# Nanobody designs against the Bradymonadales polyhydroxyalkanoic acid system protein

The target is the polyhydroxyalkanoic acid system protein from Bradymonadales.

Target sequence, possibly a single domain: MSDISIKRPHGMNTEEAKAKVHGIVADIEGEFPSLVNNISWNDDKSHAKVKGKGFTGQFQVTDSDVMIDIDLSLFARPFKGKVEERIVSRMSEYFG

Starting nanobody, numbered sequentially along the chain: DVQLVESGGGLVQAGGSLRLSCAASGFTGTPIYMYWGRQAPGKGREWVSGIAARTGSTAYASSVKGRFTISRDNAKNTLYLQMNNLKPEDTALYYCARIVRGRRGRVYTYWGQGTQVTVSS

Modelled complex:
Amino acid sequence: MSDISIKRPHGMNTEEAKAKVHGIVADIEGEFPSLVNNISWNDDKSHAKVKGKGFTGQFQVTDSDVMIDIDLSLFARPFKGKVEERIVSRMSEYFG
Amino acid sequence: DVQLVESGGGLVQAGGSLRLSCAASGFTGTPIYMYWGRQAPGKGREWVSGIAARTGSTAYASSVKGRFTISRDNAKNTLYLQMNNLKPEDTALYYCARIVRGRRGRVYTYWGQGTQVTVSS
Repeated sequence: MSDISIKRPHGMNTEEAKAKVHGIVADIEGEFPSLVNNISWNDDKSHAKVKGKGFTGQFQVTDSDVMIDIDLSLFARPFKGKVEERIVSRMSEYFG
Repeated sequence: DVQLVESGGGLVQAGGSLRLSCAASGFTGTPIYMYWGRQAPGKGREWVSGIAARTGSTAYASSVKGRFTISRDNAKNTLYLQMNNLKPEDTALYYCARIVRGRRGRVYTYWGQGTQVTVSS
């Protein structure tokens, strides 16, 4: 079970939702370049895995929902609430 | 007025190359992500390649990886797609898109009209 697990409907066509998730991942990489080590996408770009210092993340898009799951290392867990708040805020910027 | 204008499409023989351009103008917000998509006749839209504005990190659909290269020229506000070893199945209307952070932190997506690429055997 992930430390942070957020799922919400996106209300748009799937390709638009995938593009917005690419945007979110690009934002995270740009904001925290020293923390993000690796980003990998599956073939149809519906699933990104992000590995970084102190965390791993999965960003997923289905036909109806966007889903974000974050696992935090032991030393990063005290920041769980702040990380979750930031992710929710970011999702609101992209998905309303 | 914000605009994205694609150019560089045309008719090309299989195995050939084309370079698409997407010129952006009128944007005041901060770019986050820029990408190319395509739509083949009778098919849905397909994401092709994208580039993160801040870092320059790139990604490609598996169908084009190794053949297509996305790049940009920030001074000219232009996004490029170099397409090599083209196949008939690459025939599509190619469009660019830009994801932008505007005022108050809201994020907007803009699309161009597209440029046609036709690959004959």

All structures and outcomes here are computed predictions, and none has been confirmed by experiment.

## CDR1 and CDR2 against the central helix face

The first design makes the binder edit I32Y and is strongly disfavored by the calculation. In the starting design, I32 of CDR1 rests against target G23 and D27. With tyrosine, the model cannot place the nanobody reliably, so there are no new contacts to read. The ring may be too bulky for this close approach to the helix.

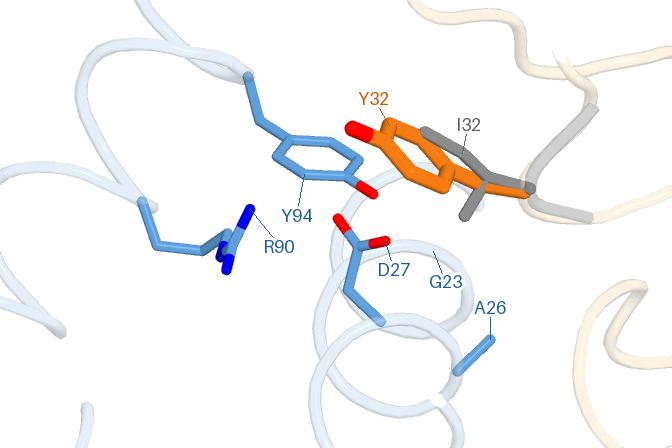
I32Y laid onto the starting pose near target G23, D27 and Y94, with the old side chain gray, the new one orange and target residues blue. These views use one predicted model apiece and draw its polar contacts as dashes; the discussion ignores those that don't recur across predictions.

With A52M in CDR2 and T109D in CDR3, computed binding goes down sharply. Binder A52 sits against target A26, and T109 only grazes target K20. The variant has no dependable bound structure. Methionine could crowd the helix, or aspartate could sit badly on an acid-rich surface, but the two effects cannot be separated.

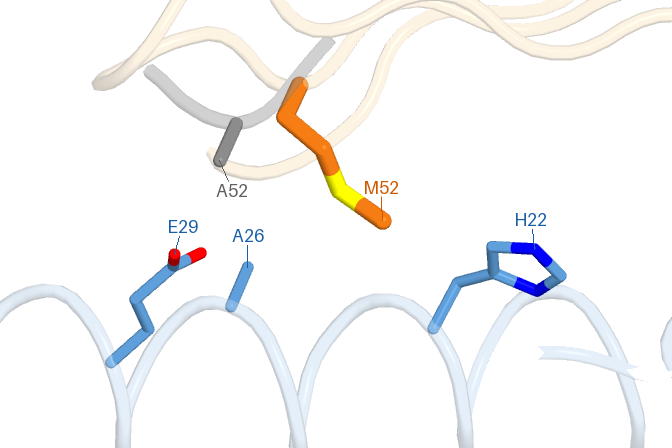
A52M beside target H22, A26 and E29.

Combining I32L and Y35R in CDR1 gives a far poorer predicted binder, and the start remains the running best. Leucine changes the branching of the side chain at target G23 and D27, while arginine puts a charge where a ring covers target A19. Either could disturb the packing, but the modelled complex is too uncertain to show which.

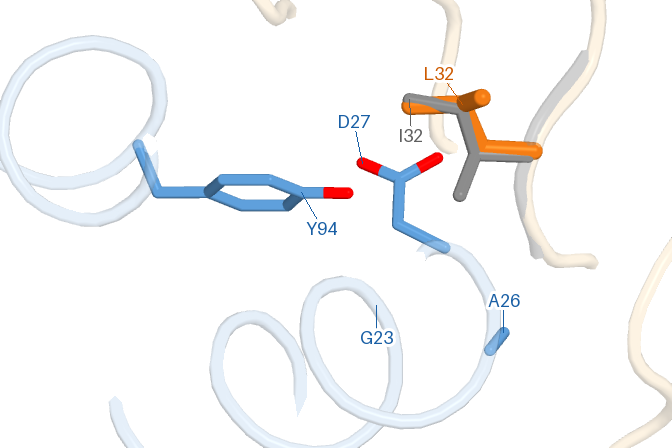
I32L overlaid on the starting pose, with target G23, A26, D27 and Y94.

## CDR3 near target K20 and the C-terminus

The I99L design scores far above the start and becomes the running best. In CDR3, isoleucine leans on target A19, whereas leucine lies against target K20. Moving the branch one carbon outward may suit the hydrocarbon stretch of that lysine. Elsewhere, binder I32 loses target D27, binder Y33 loses target G23, and binder T55 gives up its hydrogen bond to target E29. The contacts alone therefore do not explain the size of the gain.

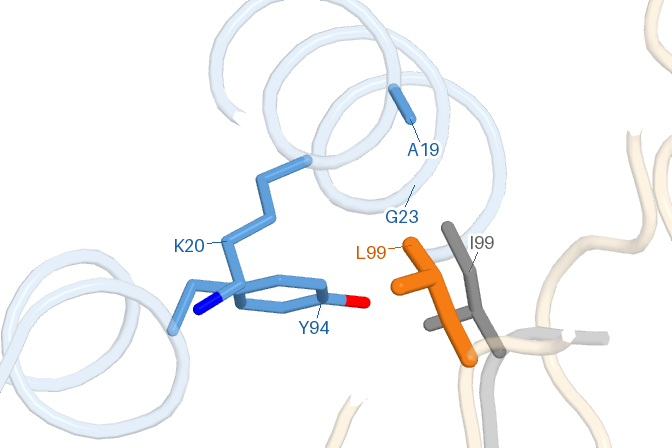
I99L among target A19, K20, G23 and Y94.

R106G, also in CDR3, is predicted to be tolerated, with essentially no change. The arginine only skims target S92, E93 and G96, and glycine keeps a faint contact with E93, so the long side chain seems to add little. The running best retains R106.

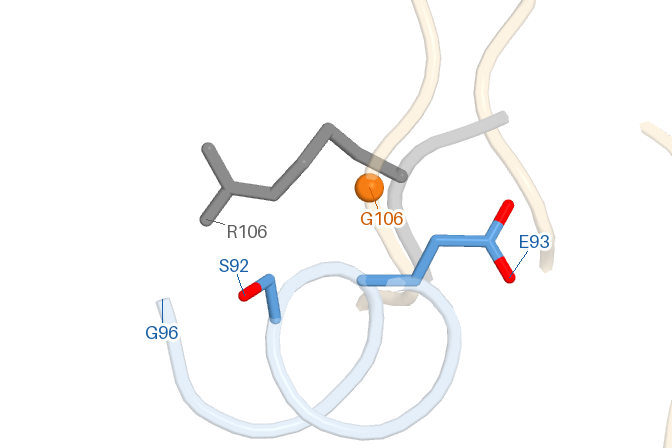
R106G next to target S92, E93 and G96.

## CDR2 at target E29

Computed binding goes up with S57R and R104S together, and both edits are carried forward. Binder S57 in CDR2 hardly reaches target E29 at this stage, while arginine lies along it and forms a salt bridge. Position 104 in CDR3 has no lasting target contact as either residue. The new charge pair is a plausible cause, although neither edit is tested alone.

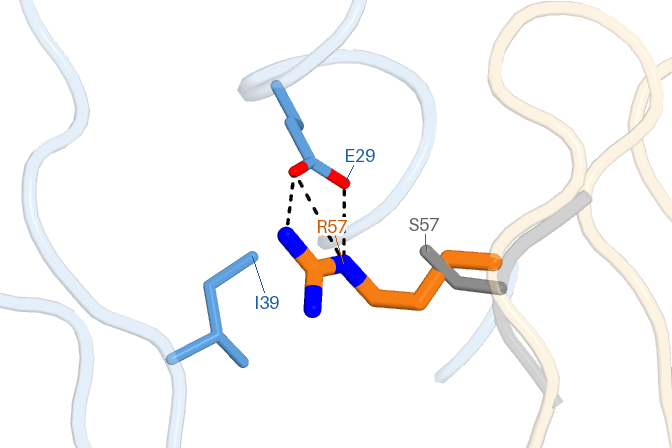
S57R with target E29 and I39.

## CDR1 over target A19, H22 and G23

Y33Q scores below the running best. There, binder Y33 covers target A19, H22 and G23 and hydrogen-bonds to H22. Glutamine only brushes those residues, suggesting that a flexible polar group cannot replace the broad ring. Binder I32 also shifts from target G23 to Y94, and binder R54 loses its hydrogen bond to the backbone of target G30. New packing by binder S62 and L99 does not compensate.

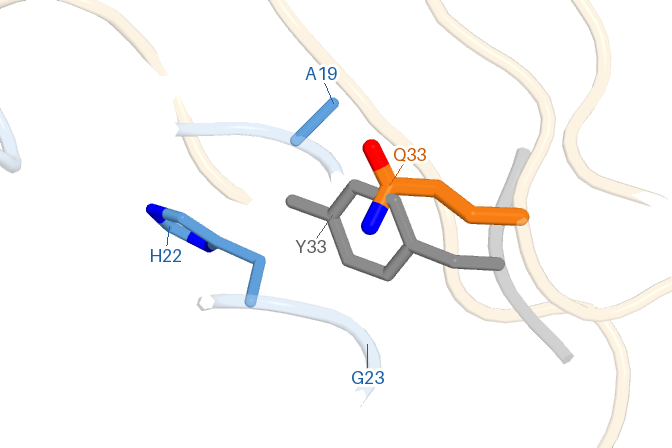
Y33Q facing target A19, H22 and G23.

The calculation also disfavors Y33G. Without a side chain, the position has no steady hold on the target. Binder I32 again moves from target G23 to Y94, binder R57 stops packing against target E29, and framework Y95 loses a hydrogen bond to target E15. Both replacements suggest that the tyrosine helps seat the wider interface.

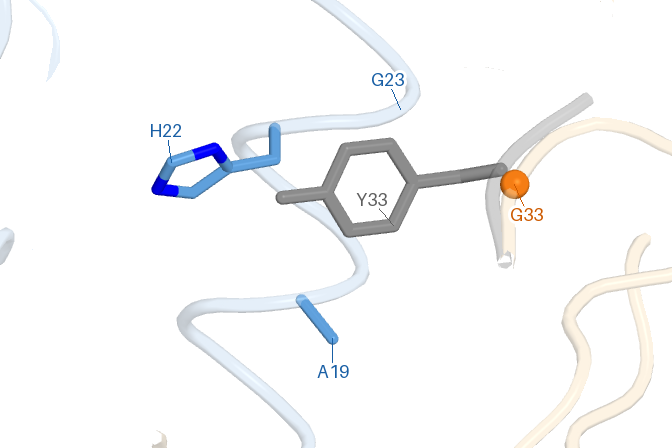
Y33G opposite target A19, H22 and G23.

## The arginines along the acidic surface

Pairing R54Y in CDR2 with R101L in CDR3 is predicted to be severely damaging. In the running best, R54 hydrogen-bonds to the backbone of target G30, and R101 forms salt bridges with target D27 and E93 despite the nearby positive charge of target R90. Leucine cannot make those bridges, and tyrosine has a different reach and bonding geometry from arginine. No trustworthy pose emerges, and the share of each edit is unknown.

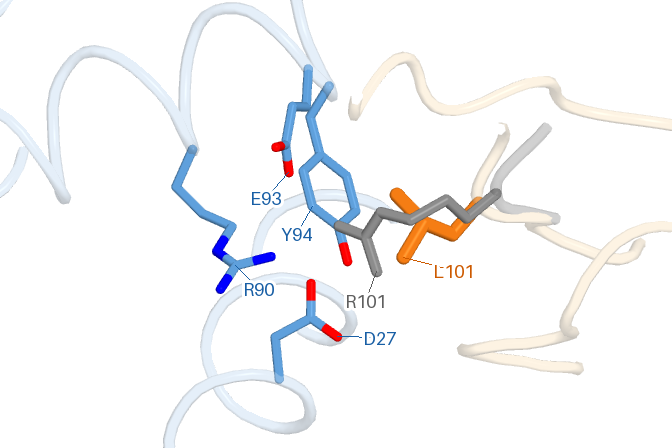
R101L superimposed on the running best's pose, amid target D27, R90, E93 and Y94.

The design with R57S and R101V scores far below the running best. Neither short side chain keeps a stable contact, so the salt bridges to target E29, D27 and E93 disappear. Binder R54 also loses its bond to target G30, and binder T109 its packing against target E16. The drop is larger than the gain that came with S57R, which hints that R101 matters too, without isolating it.

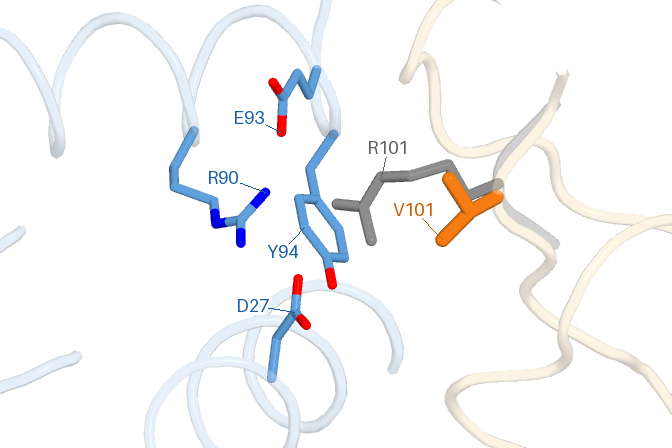
R101V with target D27, R90, E93 and Y94.

Y33P combined with R57V sends computed binding down steeply. Proline keeps only target G23 from the patch that tyrosine covers, and valine no longer engages target E29. Hydrogen bonds from binder Y35 to target E15 and from binder R54 to target G30 also vanish. Losing both the ring and the charge pair probably contributes, and proline may also constrain CDR1.

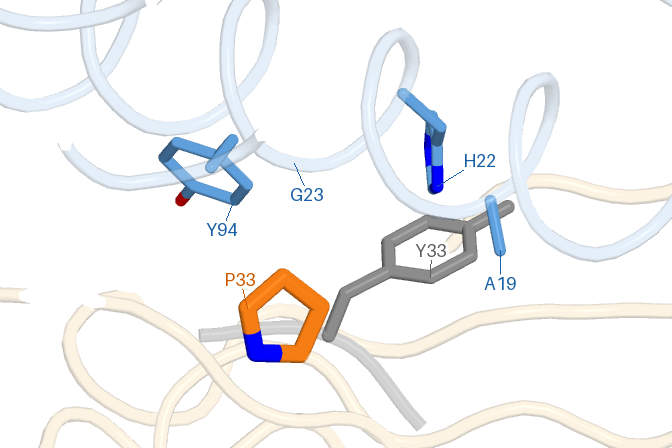
Y33P near target A19, H22, G23 and Y94.

## CDR3 at target E93 and Y94

Y33Q together with V107F is heavily disfavored by the calculation. Binder V107 nestles against target E93 and Y94, and its backbone hydrogen-bonds to that of E93. The variant cannot be placed with confidence. Because Y33Q alone does less harm, phenylalanine seems to add a penalty, perhaps through its bulk.

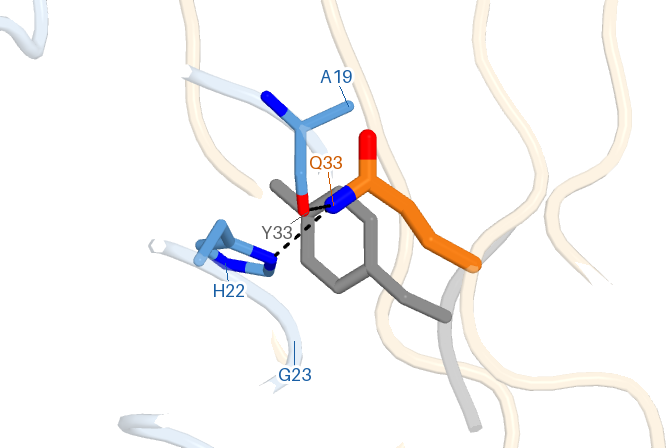
The Y33Q edit of this pair, with target A19, H22 and G23.

V107Y alone makes a much poorer predicted binder. Tyrosine preserves the backbone bond and the packing against target E93 and Y94, and adds a hydrogen bond to target D27. However, binder R101 loses its salt bridge to that same aspartate, and binder R54 and Y95 lose their hydrogen bonds. A large ring here may displace interactions worth more than the one it brings.

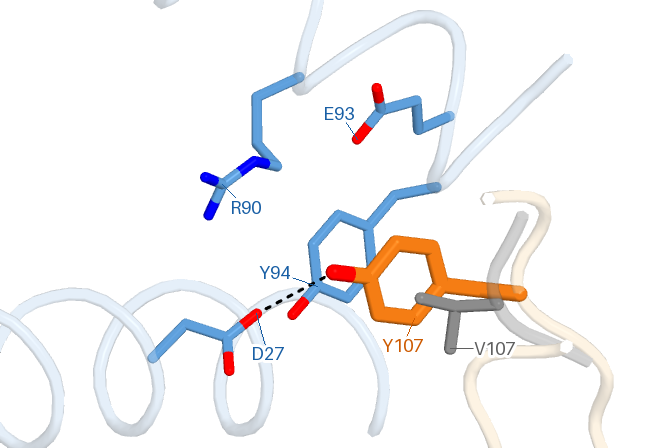
V107Y among target D27, R90, E93 and Y94.

## CDR1 and CDR2 around target A26 and D27

Computed binding goes down with I32W. Tryptophan leaves target G23 to lie against D27 and hydrogen-bond to Y94. These new contacts apparently do not repay the cost of accommodating such a large ring.

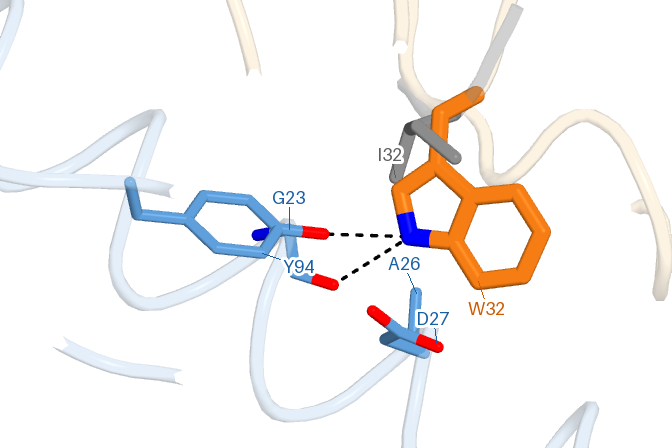
I32W beside target G23, A26, D27 and Y94.

I32H scores about level with the running best and is not carried forward. Histidine gives up target G23 and only lightly meets D27 and Y94, while framework W47 gains contact with target A19. The G23 contact thus seems dispensable, and size may better explain the results for tyrosine and tryptophan.

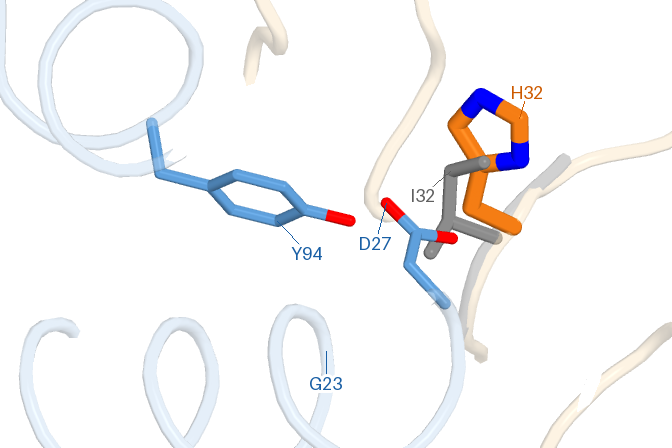
I32H near target G23, D27 and Y94.

A52S is predicted to be damaging. Both alanine and serine make only marginal contact with target A26, so the contacts do not explain the loss. A hydroxyl may be unwelcome beside that nonpolar methyl group.

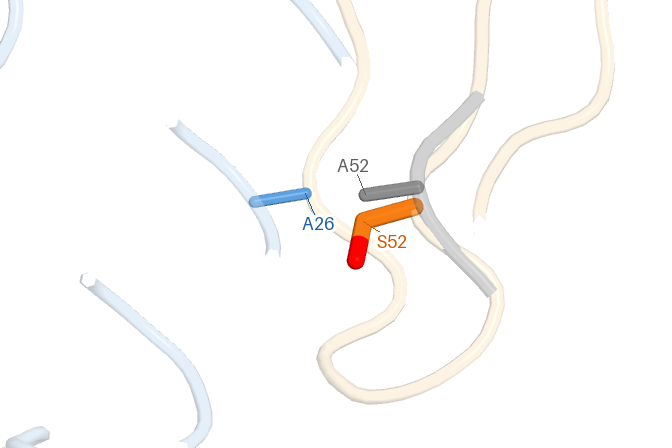
A52S next to target A26.

## The whole interface

The best design overall carries S57R, I99L and R104S. It scores far above the start, and its interface is predicted with confidence.

Final sequence: DVQLVESGGGLVQAGGSLRLSCAASGFTGTPIYMYWGRQAPGKGREWVSGIAARTGRTAYASSVKGRFTISRDNAKNTLYLQMNNLKPEDTALYYCARLVRGRSGRVYTYWGQGTQVTVSS

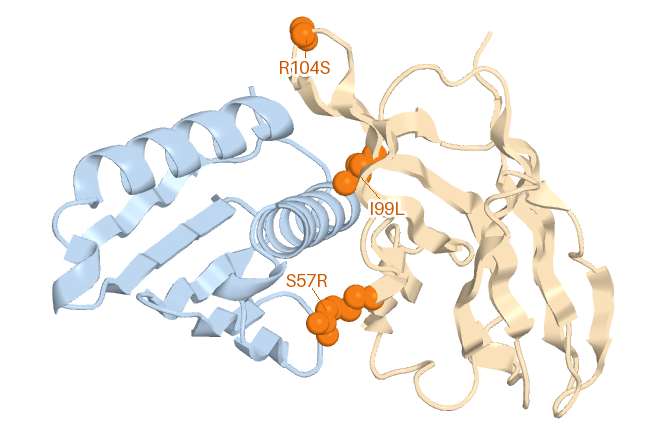
The final complex, with the target pale blue, the binder pale orange and the side chains changed by S57R, I99L and R104S as orange spheres.

The predictions favor a binder that covers the target helix with aromatic and aliphatic side chains. The clearest evidence supports leucine at binder position 99, against target K20, and tyrosine at 33, across target A19, H22 and G23. Binder Y35, T109 and framework residues R45, W47, Y60, Y95 and W111 extend the modelled interface toward target E15, E16 and K45, but none is tested alone.

Along the acidic surface, the predictions favor arginine at binder position 57 for target E29 and at 101 for target D27 and E93, with R54 reaching the backbone of target G30. Those preferences rest on paired edits. Binder positions 104 and 106 appear to need no arginine.

Where the chains approach closely, the calculation prefers modest size: alanine at binder position 52, valine at 107, and isoleucine or histidine at 32. It argues against large rings at 32 or 107, serine at 52, removal of the Y33 ring, and a new hydrogen bond that comes at the cost of an existing salt bridge.